# Editing an antibody Fv against Endonuclease V

The target was Endonuclease V, or possibly one domain of it: MTRINLVDPTELSRQHLVAEYRELPRIFALVRAAQSKGLRPSDLKAPTAYVLGRGHMLFFYDKCMFLLRRQQSLIREMRSRGYNPNFAYPNDLITGLDQHWLGDYEPTDAALAINRARIKERTK

The starting Fv, numbered sequentially along its heavy (H:) and light (L:) chains, was: VH: EVKLEESGGGLVQPGGSMKLSCVASGFTSILYGFNWVRQSPEKGLEWVAEIENGIDDDVTYYAESVKGRFTISSDKSKRSVYLQMNNLRAEDTGIYFCSLQTYSGEYWGQGTLVTVSS VL: QAVVTQESALTTSPGETVTLTCRSSTGADTEFNSANWVQEKPDHLFTGLIGGTNKRFPGVPARFSGSLIGDKAALTITGAQTDDEAIYFCALRHKNQRVFGGGTKLTVL

Predicted structure:
């Protein structure tokens, strides 16, 4: 299952880069579903740190500005490699989301280490 | 409902300078790029420059034919995009269009004529 | 470096299906070699039609469709109308450059 990475997109293989580019926007649909049910971040049992297992997506629900920035970074890396993604400018994925979902996130060294280990484990 | 309007074109001598402006309205996208594209009878449509709106930093790109001579910039508070053109050459003659690319569309202005007369 | 080649002119009739093609000198990578299509009508009126090879922009008539046919991008107009008479440009991105084709003049008699 494709995870949201934290490392600079330059560290990703073609396969991992493309997979994350395709999967990342799906989190916004989950957030919109939570919002439509009247949920807030305080109603979630989200992990307090980056995890690979249960709660991986839930950790990101209130970090939608980080996710949007990440999406742009993935596209920029794809363009620099000579890939031509179907759209150079993705859908504005935050339109209509309440402010409390639009948080940011700065990965810790521990979180980056977890992500790099996962990437190394899945490299063929 | 997206509207783009270019201005600043005119007649200029080779080696001269000119600044084009584009005012844009009616869009709400956060991820987008403004482009300058020029049209001439000899070369057809030719992409010139792009400024990509960044969440953190804007990024600019240039056609090889204009690198070092042209500078694209923006003023988001004025909803404006600019093209500073220096050391103009006869081959820079053409109609210059501002275009906005978003996920939901590609929008073009009416163009402004630049004539570099030797 | 990429060169984008299009038919210079095509003629069709109202109600007919016509396909315009666009070939890149760098070849096709179906995952990453997408094309955009733009229509030019008289007095330099440009309208974006298709992005990402096959995604029709909102508001564009359903008779316009984009696809890949072999190593070429294609714009198909199913049931052409007289007001579809225009010049059609395709464009692609190669790395961080945008490259336009020469345009196809479509005549609808």
């Amino acid at each position: 299952m494709t995870r949201i990475n934290l490392v600079d997109p330059t560290e990703l293989s073609r396969q991992h880069l493309v997979a994350e580019y395709r999967e990342l926007p799906r989190i916004f649909a989950l957030v919109r579903a939570a919002q439509s049910k009247g949920l807030r971040p305080s109603d979630l049992k989200a992990p307090t740190a980056y995890v690979l297992g249960r709660g991986h997506m839930l950790f990101f629900y209130d970090k939608c500005m980080f996710l949007l920035r990440r999406q742009q970074s993935l596209i920029r890396e794809m363009r620099s490699r000579g890939y031509n993604p179907n759209f150079a400018y993705p859908n504005d994925l935050i339109t209509g989301l309440d402010q409390h979902w639009l948080g940011d996130y700065e990965p810790t060294d521990a979180a980056l280490a977890i992500n790099r280990a996962r990437i190394k484990e899945r490299t063929k | 409902e997206v509207k783009l309007e270019e201005s600043g074109g005119g007649l200029v001598q080779p080696g001269g300078s000119m600044k084009l402006s584009c005012v844009a309205s009616g869009f709400t996208s956060i991820l987008y790029g403004f482009n300058w594209v020029r049209q001439s009878p000899e070369k057809g449509l030719e992409w010139v420059a792009e400024i990509e709106n960044g969440i953190d930093d804007d990024v600019t790109y240039y056609a090889e034919s204009v690198k070092g001579r042209f500078t694209i910039s923006s003023d988001k508070s004025k909803r404006s995009v600019y093209l500073q053109m220096n050391n103009l050459r006869a081959e820079d003659t053409g109609i210059y269009f501002c275009s906005l690319q978003t996920y939901s569309g590609e929008y073009w202005g009416q163009g402004t004529l630049v004539t570099v007369s030797s | 470096q990429a060169v984008v080649t299009q038919e210079s002119a095509l003629t069709t009739s109202p109600g007919e299906t016509v396909t315009l093609t666009c070939r890149s000198s760098t070849g096709a990578d179906t995952e990453f070699n997408s094309a955009n299509w733009v229509q030019e009508k008289p007095d330099h009126l440009f309208t974006g039609l298709i992005g990402g090879t096959n995604k029709r922009f909102p508001g564009v008539p359903a008779r316009f469709s984009g696809s890949l046919i072999g190593d070429k991008a294609a714009l198909t107009i199913t049931g052409a109308q007289t007001d579809d008479e225009a010049i059609y440009f395709c464009a692609l991105r190669h790395k961080n450059q945008r490259v336009f084709g020469g345009g196809t003049k479509l005549t609808v008699l």

All structures and binding effects here were inferred by computation, not observed in experiments.

## H:T28S, H:L31Y, L:G52R and L:K95L

H:L31 lay against target L68 and P90 (target residues carry no prefix), and L:K95 against G82. H:T28 grazed D92, while L:G52 brushed N86 and F87. With all four replaced, predicted affinity fell. H:Y31 traded its nonpolar contacts for a backbone hydrogen bond to N91, L:L95 made one to N84, L:R52 leaned on F87, and H:S28 skimmed T95. Losing the leucine's fit may have outweighed the gains.

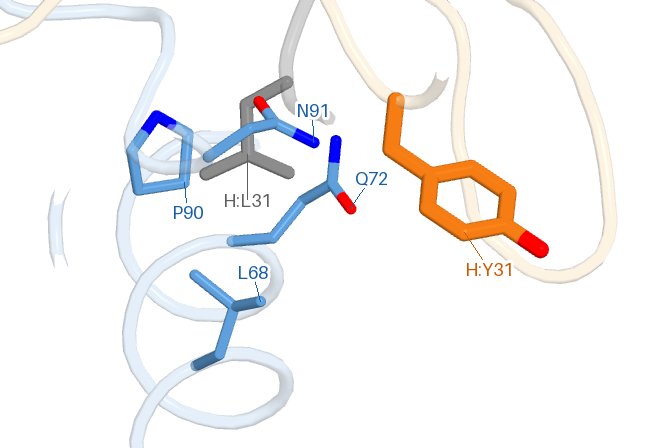
H:L31Y near L68, Q72, P90 and N91, with the old side chain gray, the new one orange and target residues blue. Only one of the repeated predictions is pictured each time, with dashes for its possible hydrogen bonds; the text goes by what most predictions agree on, which may be fewer bonds.

## H:N53G and L:G51N

H:N53 had a backbone hydrogen bond with Q72, and L:G51 just reached F87. Predicted affinity held about level, so the starting sequence remained the working design. Glycine preserved the bond, which evidently needed no side chain, and L:N51 only brushed N86 and F87.

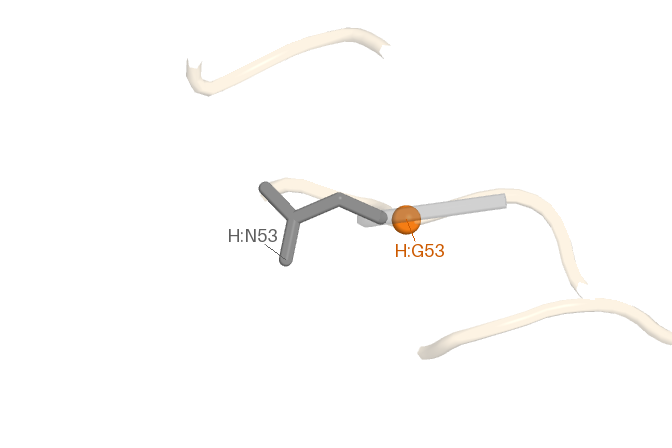
H:N53G, with no target residue near enough to draw.

## H:T102W and L:K55V

H:T102 sat at the edge of Y89, and L:K55 rested on F87. The variant was neither a better nor a poorer predicted binder. Tryptophan got no firmer hold on Y89, and valine still met F87, suggesting that the lysine's charge mattered little.

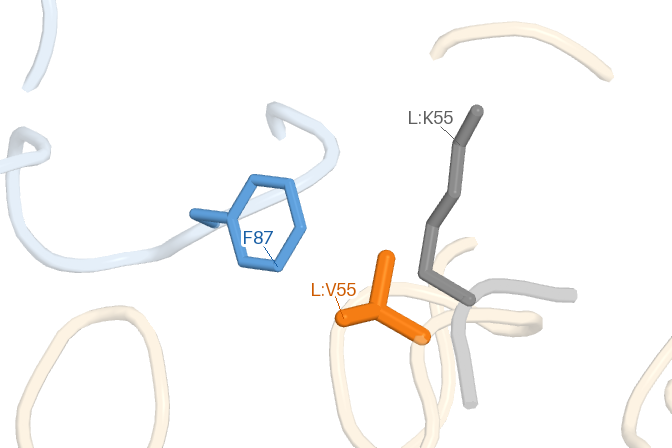
L:K55V beside F87.

## H:I55A and L:F32H

H:I55, in CDR-H2, covered L68 and R69 and had a backbone hydrogen bond with Q72. L:F32, in CDR-L1, nestled among V18, M78, Y83 and N84, pairing backbones with the last. Predicted affinity fell sharply, and the complex could not be modelled reliably. Shrinking one hydrophobic side chain and making the other polar probably weakened two anchors at once.

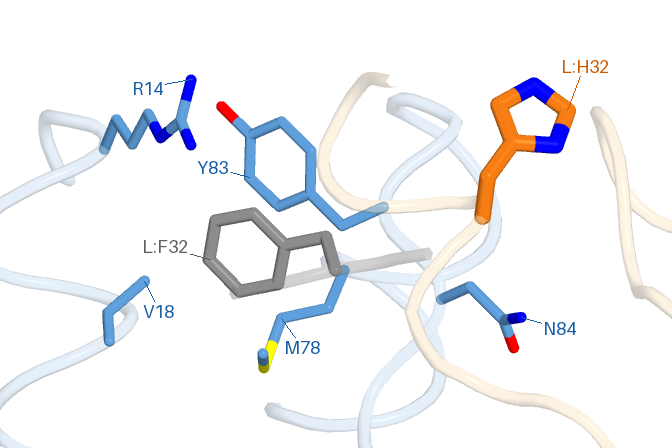
L:F32H laid onto the earlier design's pose, among R14, V18, M78, Y83 and N84.

## H:L31T, H:I55P, H:D57Y and L:S34G

H:L31 and H:I55 shared L68, H:D57 had a backbone hydrogen bond with R76, and L:S34 bonded to the backbone of P85. This was a much poorer predicted binder, with no dependable placement on the target. Both aliphatic contacts to L68 were altered, and proline and glycine may have disturbed their loops, but no single edit could be blamed.

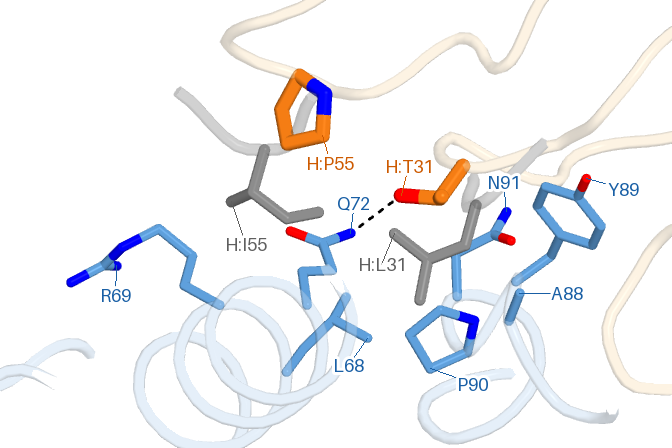
H:L31T and H:I55P near L68, R69, Q72, Y89 and P90.

## H:S29A, H:L31T, H:Q101Y and L:K55I

H:S29 grazed D92, H:L31 contacted L68 and P90, H:Q101 lay on Y89, and L:K55 on F87. Predicted affinity declined. The new residues at H:29, H:101 and L:55 kept the same partners, but H:T31 exchanged its packing for a hydrogen bond to the P90 backbone, and H:N53 lost its bond to Q72. Again, a polar contact seemed a poor substitute for the leucine.

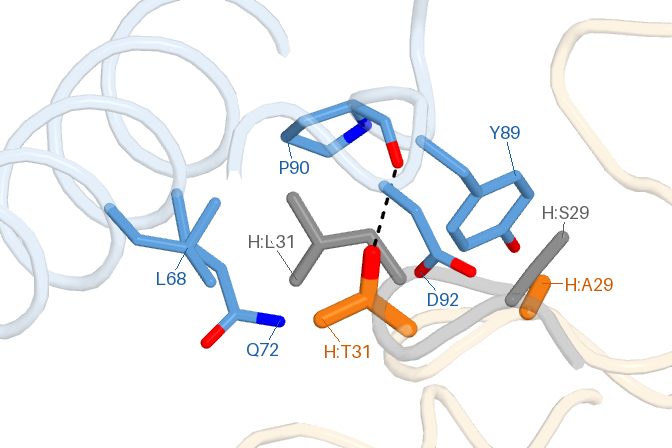
H:L31T and H:S29A with L68, Q72, Y89, P90 and D92.

## H:G33D and L:R93K

H:G33 lightly touched Y89. L:R93 had a backbone hydrogen bond with N84 and sat near the like-charged R79. The pair made a poorer predicted binder. H:D33 found no lasting partner, and L:K93 stayed near R79, resting on N84 without the bond. L:N96 gained bonds to R79, but the salt bridge from L:D29 to R14 disappeared. Lysine probably gave up an interaction without relieving the repulsion.

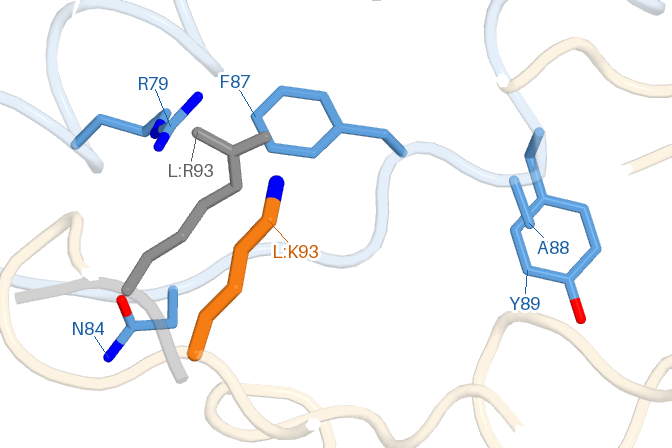
L:R93K among R79, N84, F87, A88 and Y89.

## H:Y103F and L:Q97R

H:Y103, in CDR-H3, spanned F87, P90 and N91, whereas L:Q97 had no regular partner. Predicted affinity scarcely moved. Phenylalanine kept those contacts and added a backbone pairing with Y89, so the hydroxyl appeared dispensable. L:R97 stayed out of contact, and L:N96 bonded to R79.

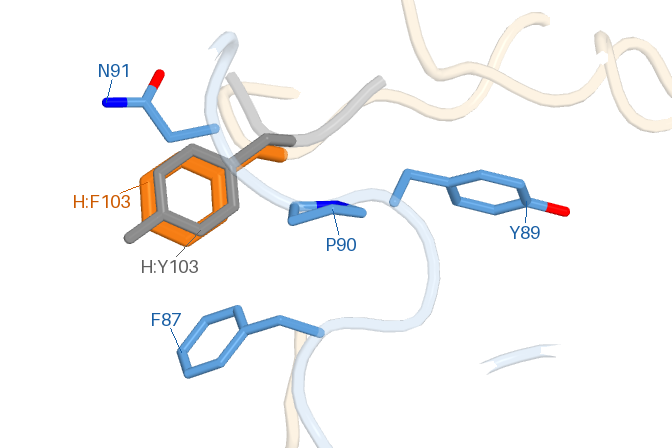
H:Y103F with F87, Y89, P90 and N91.

## H:T28G, H:I30V, H:Q101F and L:G52M

H:I30 lay against D92 and I94, with a backbone hydrogen bond to D92. H:Q101 met Y89, while H:T28 and L:G52 made only glancing contacts. Predicted affinity dropped. H:F101 stayed on Y89 and L:M52 settled against N86 and F87, but H:G28 lost touch and H:V30 retained only I94. The loosening around D92 may have contributed, as may the renewed loss of the bridge to R14.

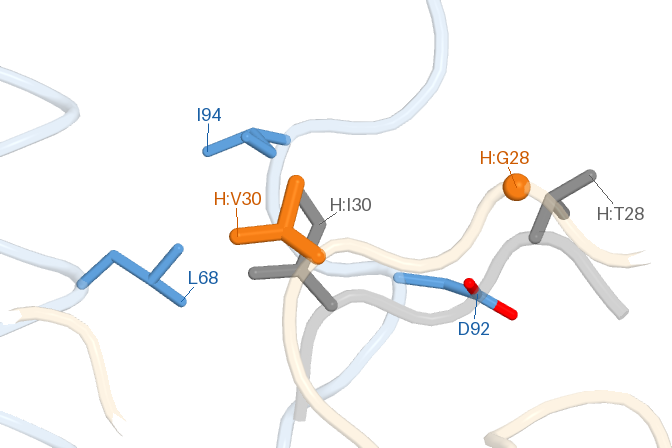
H:I30V and H:T28G near L68, D92 and I94.

## H:D56N and H:Y103N

H:D56 formed a salt bridge with R69, and H:Y103 covered F87, P90 and N91. Predicted affinity rose, and this variant became the working design. H:N56 stayed against R69 without the charge pair, while H:N103 lay on Y89 and hydrogen-bonded to D92. H:N53 also gained a backbone bond to R76. A small hydrogen-bond donor plausibly suited the acidic D92, though the two edits were not tested separately.

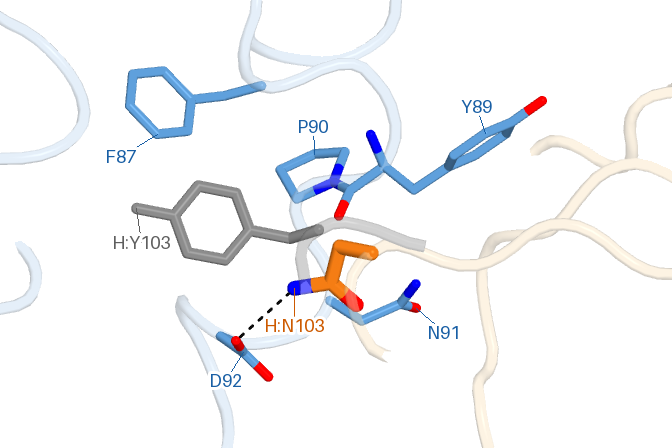
H:Y103N with F87, Y89, P90, N91 and D92.

## H:I55L and L:K95F

In the new working design, H:I55 contacted M65, L68 and R69, and L:K95 touched only G82. The variant was a better predicted binder, and both edits were carried forward. Leucine preserved the isoleucine's contacts, including the backbone bond to Q72, while L:F95 spread across S80, R81 and G82. The ring probably helped by covering more surface and removing a positive charge beside the target's arginines.

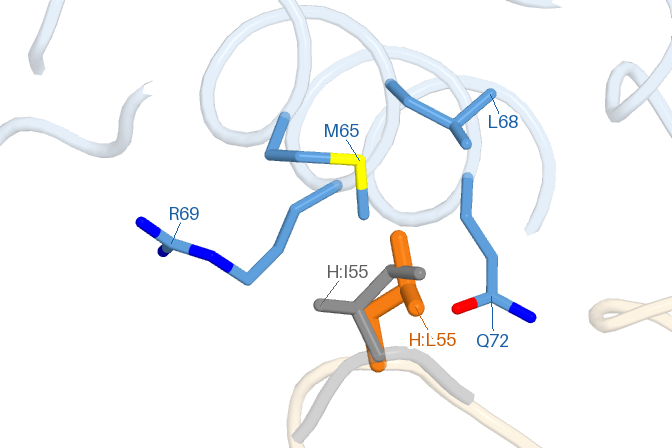
H:I55L against M65, L68, R69 and Q72.

## H:Y32I and H:D57Y

H:Y32 only skimmed Y89, and H:D57 had its backbone bond with R76. Predicted affinity fell steeply. H:I32 reached N91 and I94, and H:Y57 still bonded to R76, but H:N53 and H:N56 lost hydrogen bonds to R76 and R69, and L:F32 left V18. Both variants with H:D57Y fared very badly, perhaps because a bulky neutral ring suited this basic patch less than an acid did.

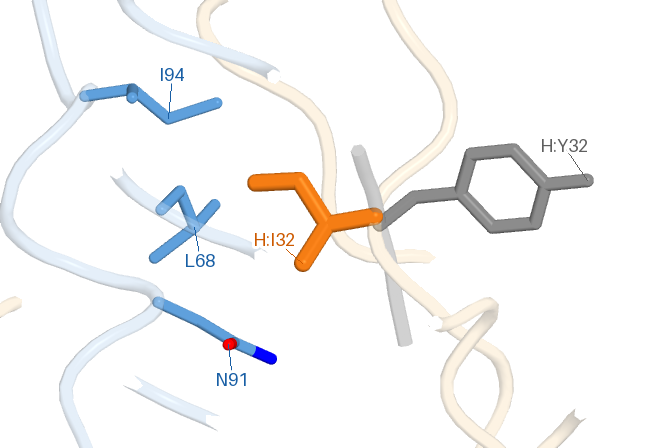
H:Y32I near L68, N91 and I94, with the old binder laid onto the new pose.

## H:N103H and L:F95L

H:N103 lay on Y89 and bonded to N91 and D92, while L:F95 covered S80 through G82. The result was a poorer predicted binder. Histidine touched the same residues without the hydrogen bonds, and leucine reached only G82. Either loss could have explained the decline, which a new backbone pairing between L:F32 and N84 did not offset.

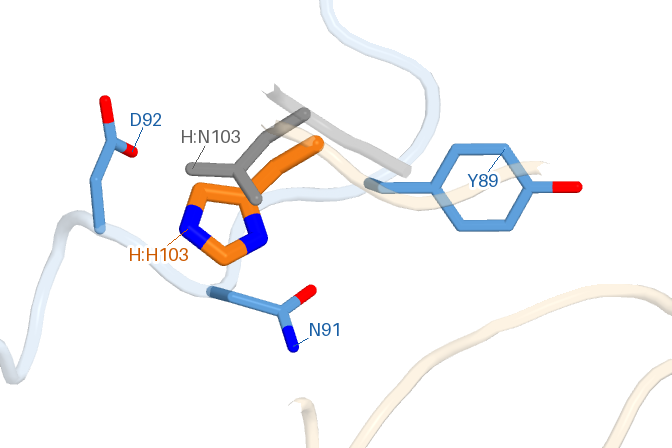
H:N103H beside Y89, N91 and D92.

## H:G54Y and L:S34E

H:G54 brushed Q72 and R76, and L:S34 sat against N84. Predicted affinity plunged, and no trustworthy binding arrangement emerged. Both edits put large side chains where small ones had been close to the target, so crowding was a likely cause.

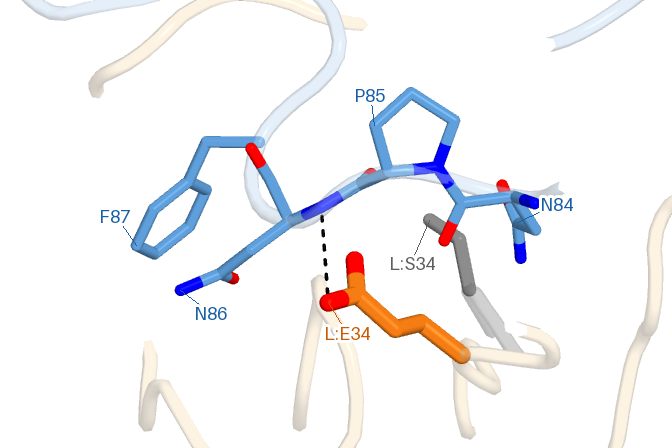
L:S34E near N84, P85, N86 and F87.

## L:R93I and L:F95Q

L:R93 still sat near R79 with its backbone bond to N84, and L:F95 lay across S80, R81 and G82. This was a far poorer predicted binder, and the Fv shifted on the target. Isoleucine contacted R79 and N84 without the bond, glutamine merely grazed R79 and G82, and L:F32 came off N84. Any relief of charge repulsion was apparently outweighed by the loosened light-chain grip.

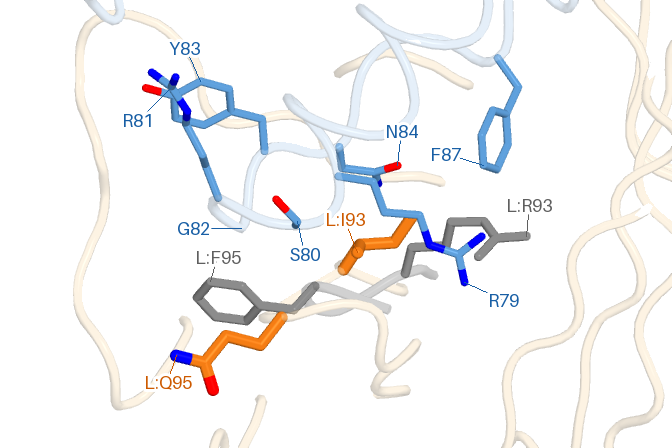
L:R93I and L:F95Q along the target stretch from R79 to N84, with F87.

## H:N56D, H:N103S, L:T30P and L:S34A

H:N56 hydrogen-bonded to R69, and H:N103 to N91 and D92. L:S34 touched N84, while L:T30 had no consistent contact. Predicted affinity was essentially unchanged, and the edits were not kept. H:D56 restored the salt bridge, H:S103 kept Y89 and the bond to D92, and L:P30 remained clear of the target. L:A34 made backbone bonds with N84 as L:R93 lost its own. Small residues thus seemed acceptable at H:103 and L:34.

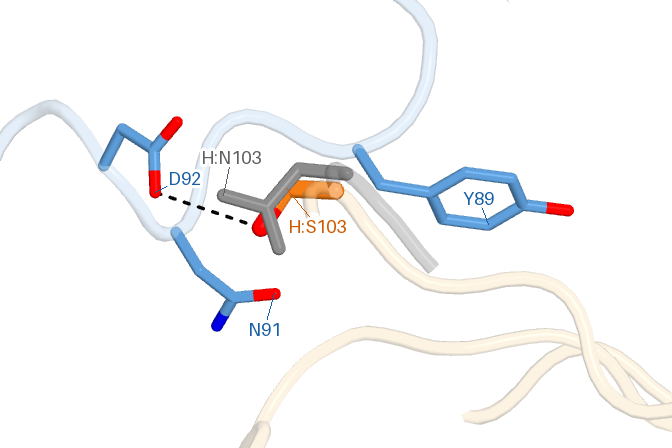
H:N103S with Y89, N91 and D92.

## H:E52D, H:Q101L, L:A28L and L:F32L

H:E52 bridged R76 and R79 and, like H:Q101, touched Y89. L:F32 sat among V18, M78, Y83 and N84, and L:A28 had no stable partner. Predicted affinity rose, making this the working design. H:D52 left Y89 but kept both salt bridges, H:L101 lay on Y89, and L:L28 stayed out of contact. L:L32 held V18 and Y83 and paired backbones with N84.

Elsewhere, H:E50 gained a salt bridge to R79, and H:I30 and L:T30 gained backbone bonds to N91 and N86, although H:N53 and H:N56 lost bonds to R76 and R69. The smaller side chains at H:52 and L:32 may have let the loops seat better, but no edit could be credited alone.

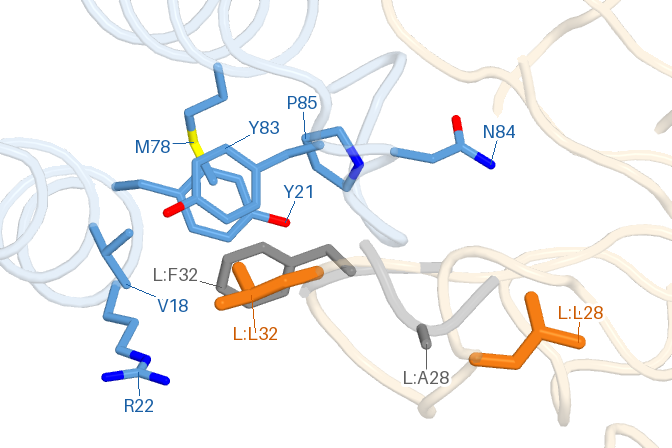
L:F32L and L:A28L near V18, Y21, R22, M78, Y83, N84 and P85.

## What the predictions favored against this target

That last variant was the best overall, a far better predicted binder than the start, with a confidently modelled interface. It carried H:E52D, H:I55L, H:D56N, H:Q101L, H:Y103N, L:A28L, L:F32L and L:K95F.

Its sequence was: VH: EVKLEESGGGLVQPGGSMKLSCVASGFTSILYGFNWVRQSPEKGLEWVAEIDNGLNDDVTYYAESVKGRFTISSDKSKRSVYLQMNNLRAEDTGIYFCSLLTNSGEYWGQGTLVTVSS VL: QAVVTQESALTTSPGETVTLTCRSSTGLDTELNSANWVQEKPDHLFTGLIGGTNKRFPGVPARFSGSLIGDKAALTITGAQTDDEAIYFCALRHFNQRVFGGGTKLTVL

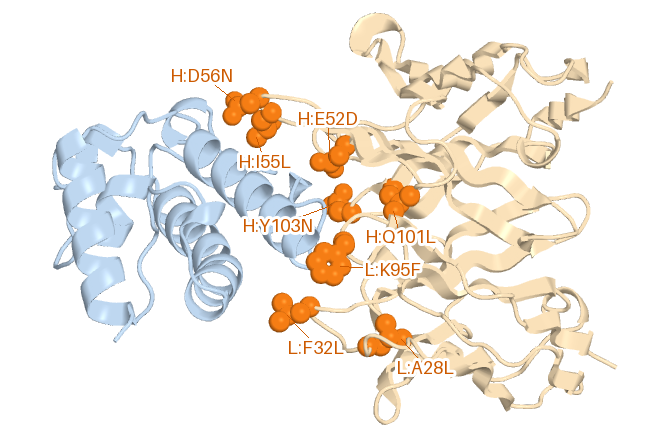
The whole final complex, with the target pale blue, the binder pale orange and side chains that differ from the start as orange spheres.

Since edits always came in groups, the preferences at single positions remained inferences. The predictions favored acids facing the target's arginines: H:E50 and H:D52 at R79 and R76, H:D57 nearby, and L:E31 at R22. The salt bridge to R69 appeared optional.

They also favored well-fitted hydrophobic side chains: leucines at H:31 and H:55 around L68, at H:101 on Y89 and at L:32 against V18 and Y83, plus phenylalanine at L:95 over S80 through G82. The target's loop from N84 to N91 was held largely through backbone hydrogen bonds, and seemed to suit serine or alanine at L:34 and a small polar residue at H:103. Arginine remained the preferred residue at L:93 despite the nearby R79.

The changes to avoid were those seen only in poorer predicted binders: polar residues at H:31 or L:32, alanine or proline at H:55, tyrosine at H:54 or H:57, aromatics at H:101, glycine or glutamate at L:34, and leucine or glutamine at L:95.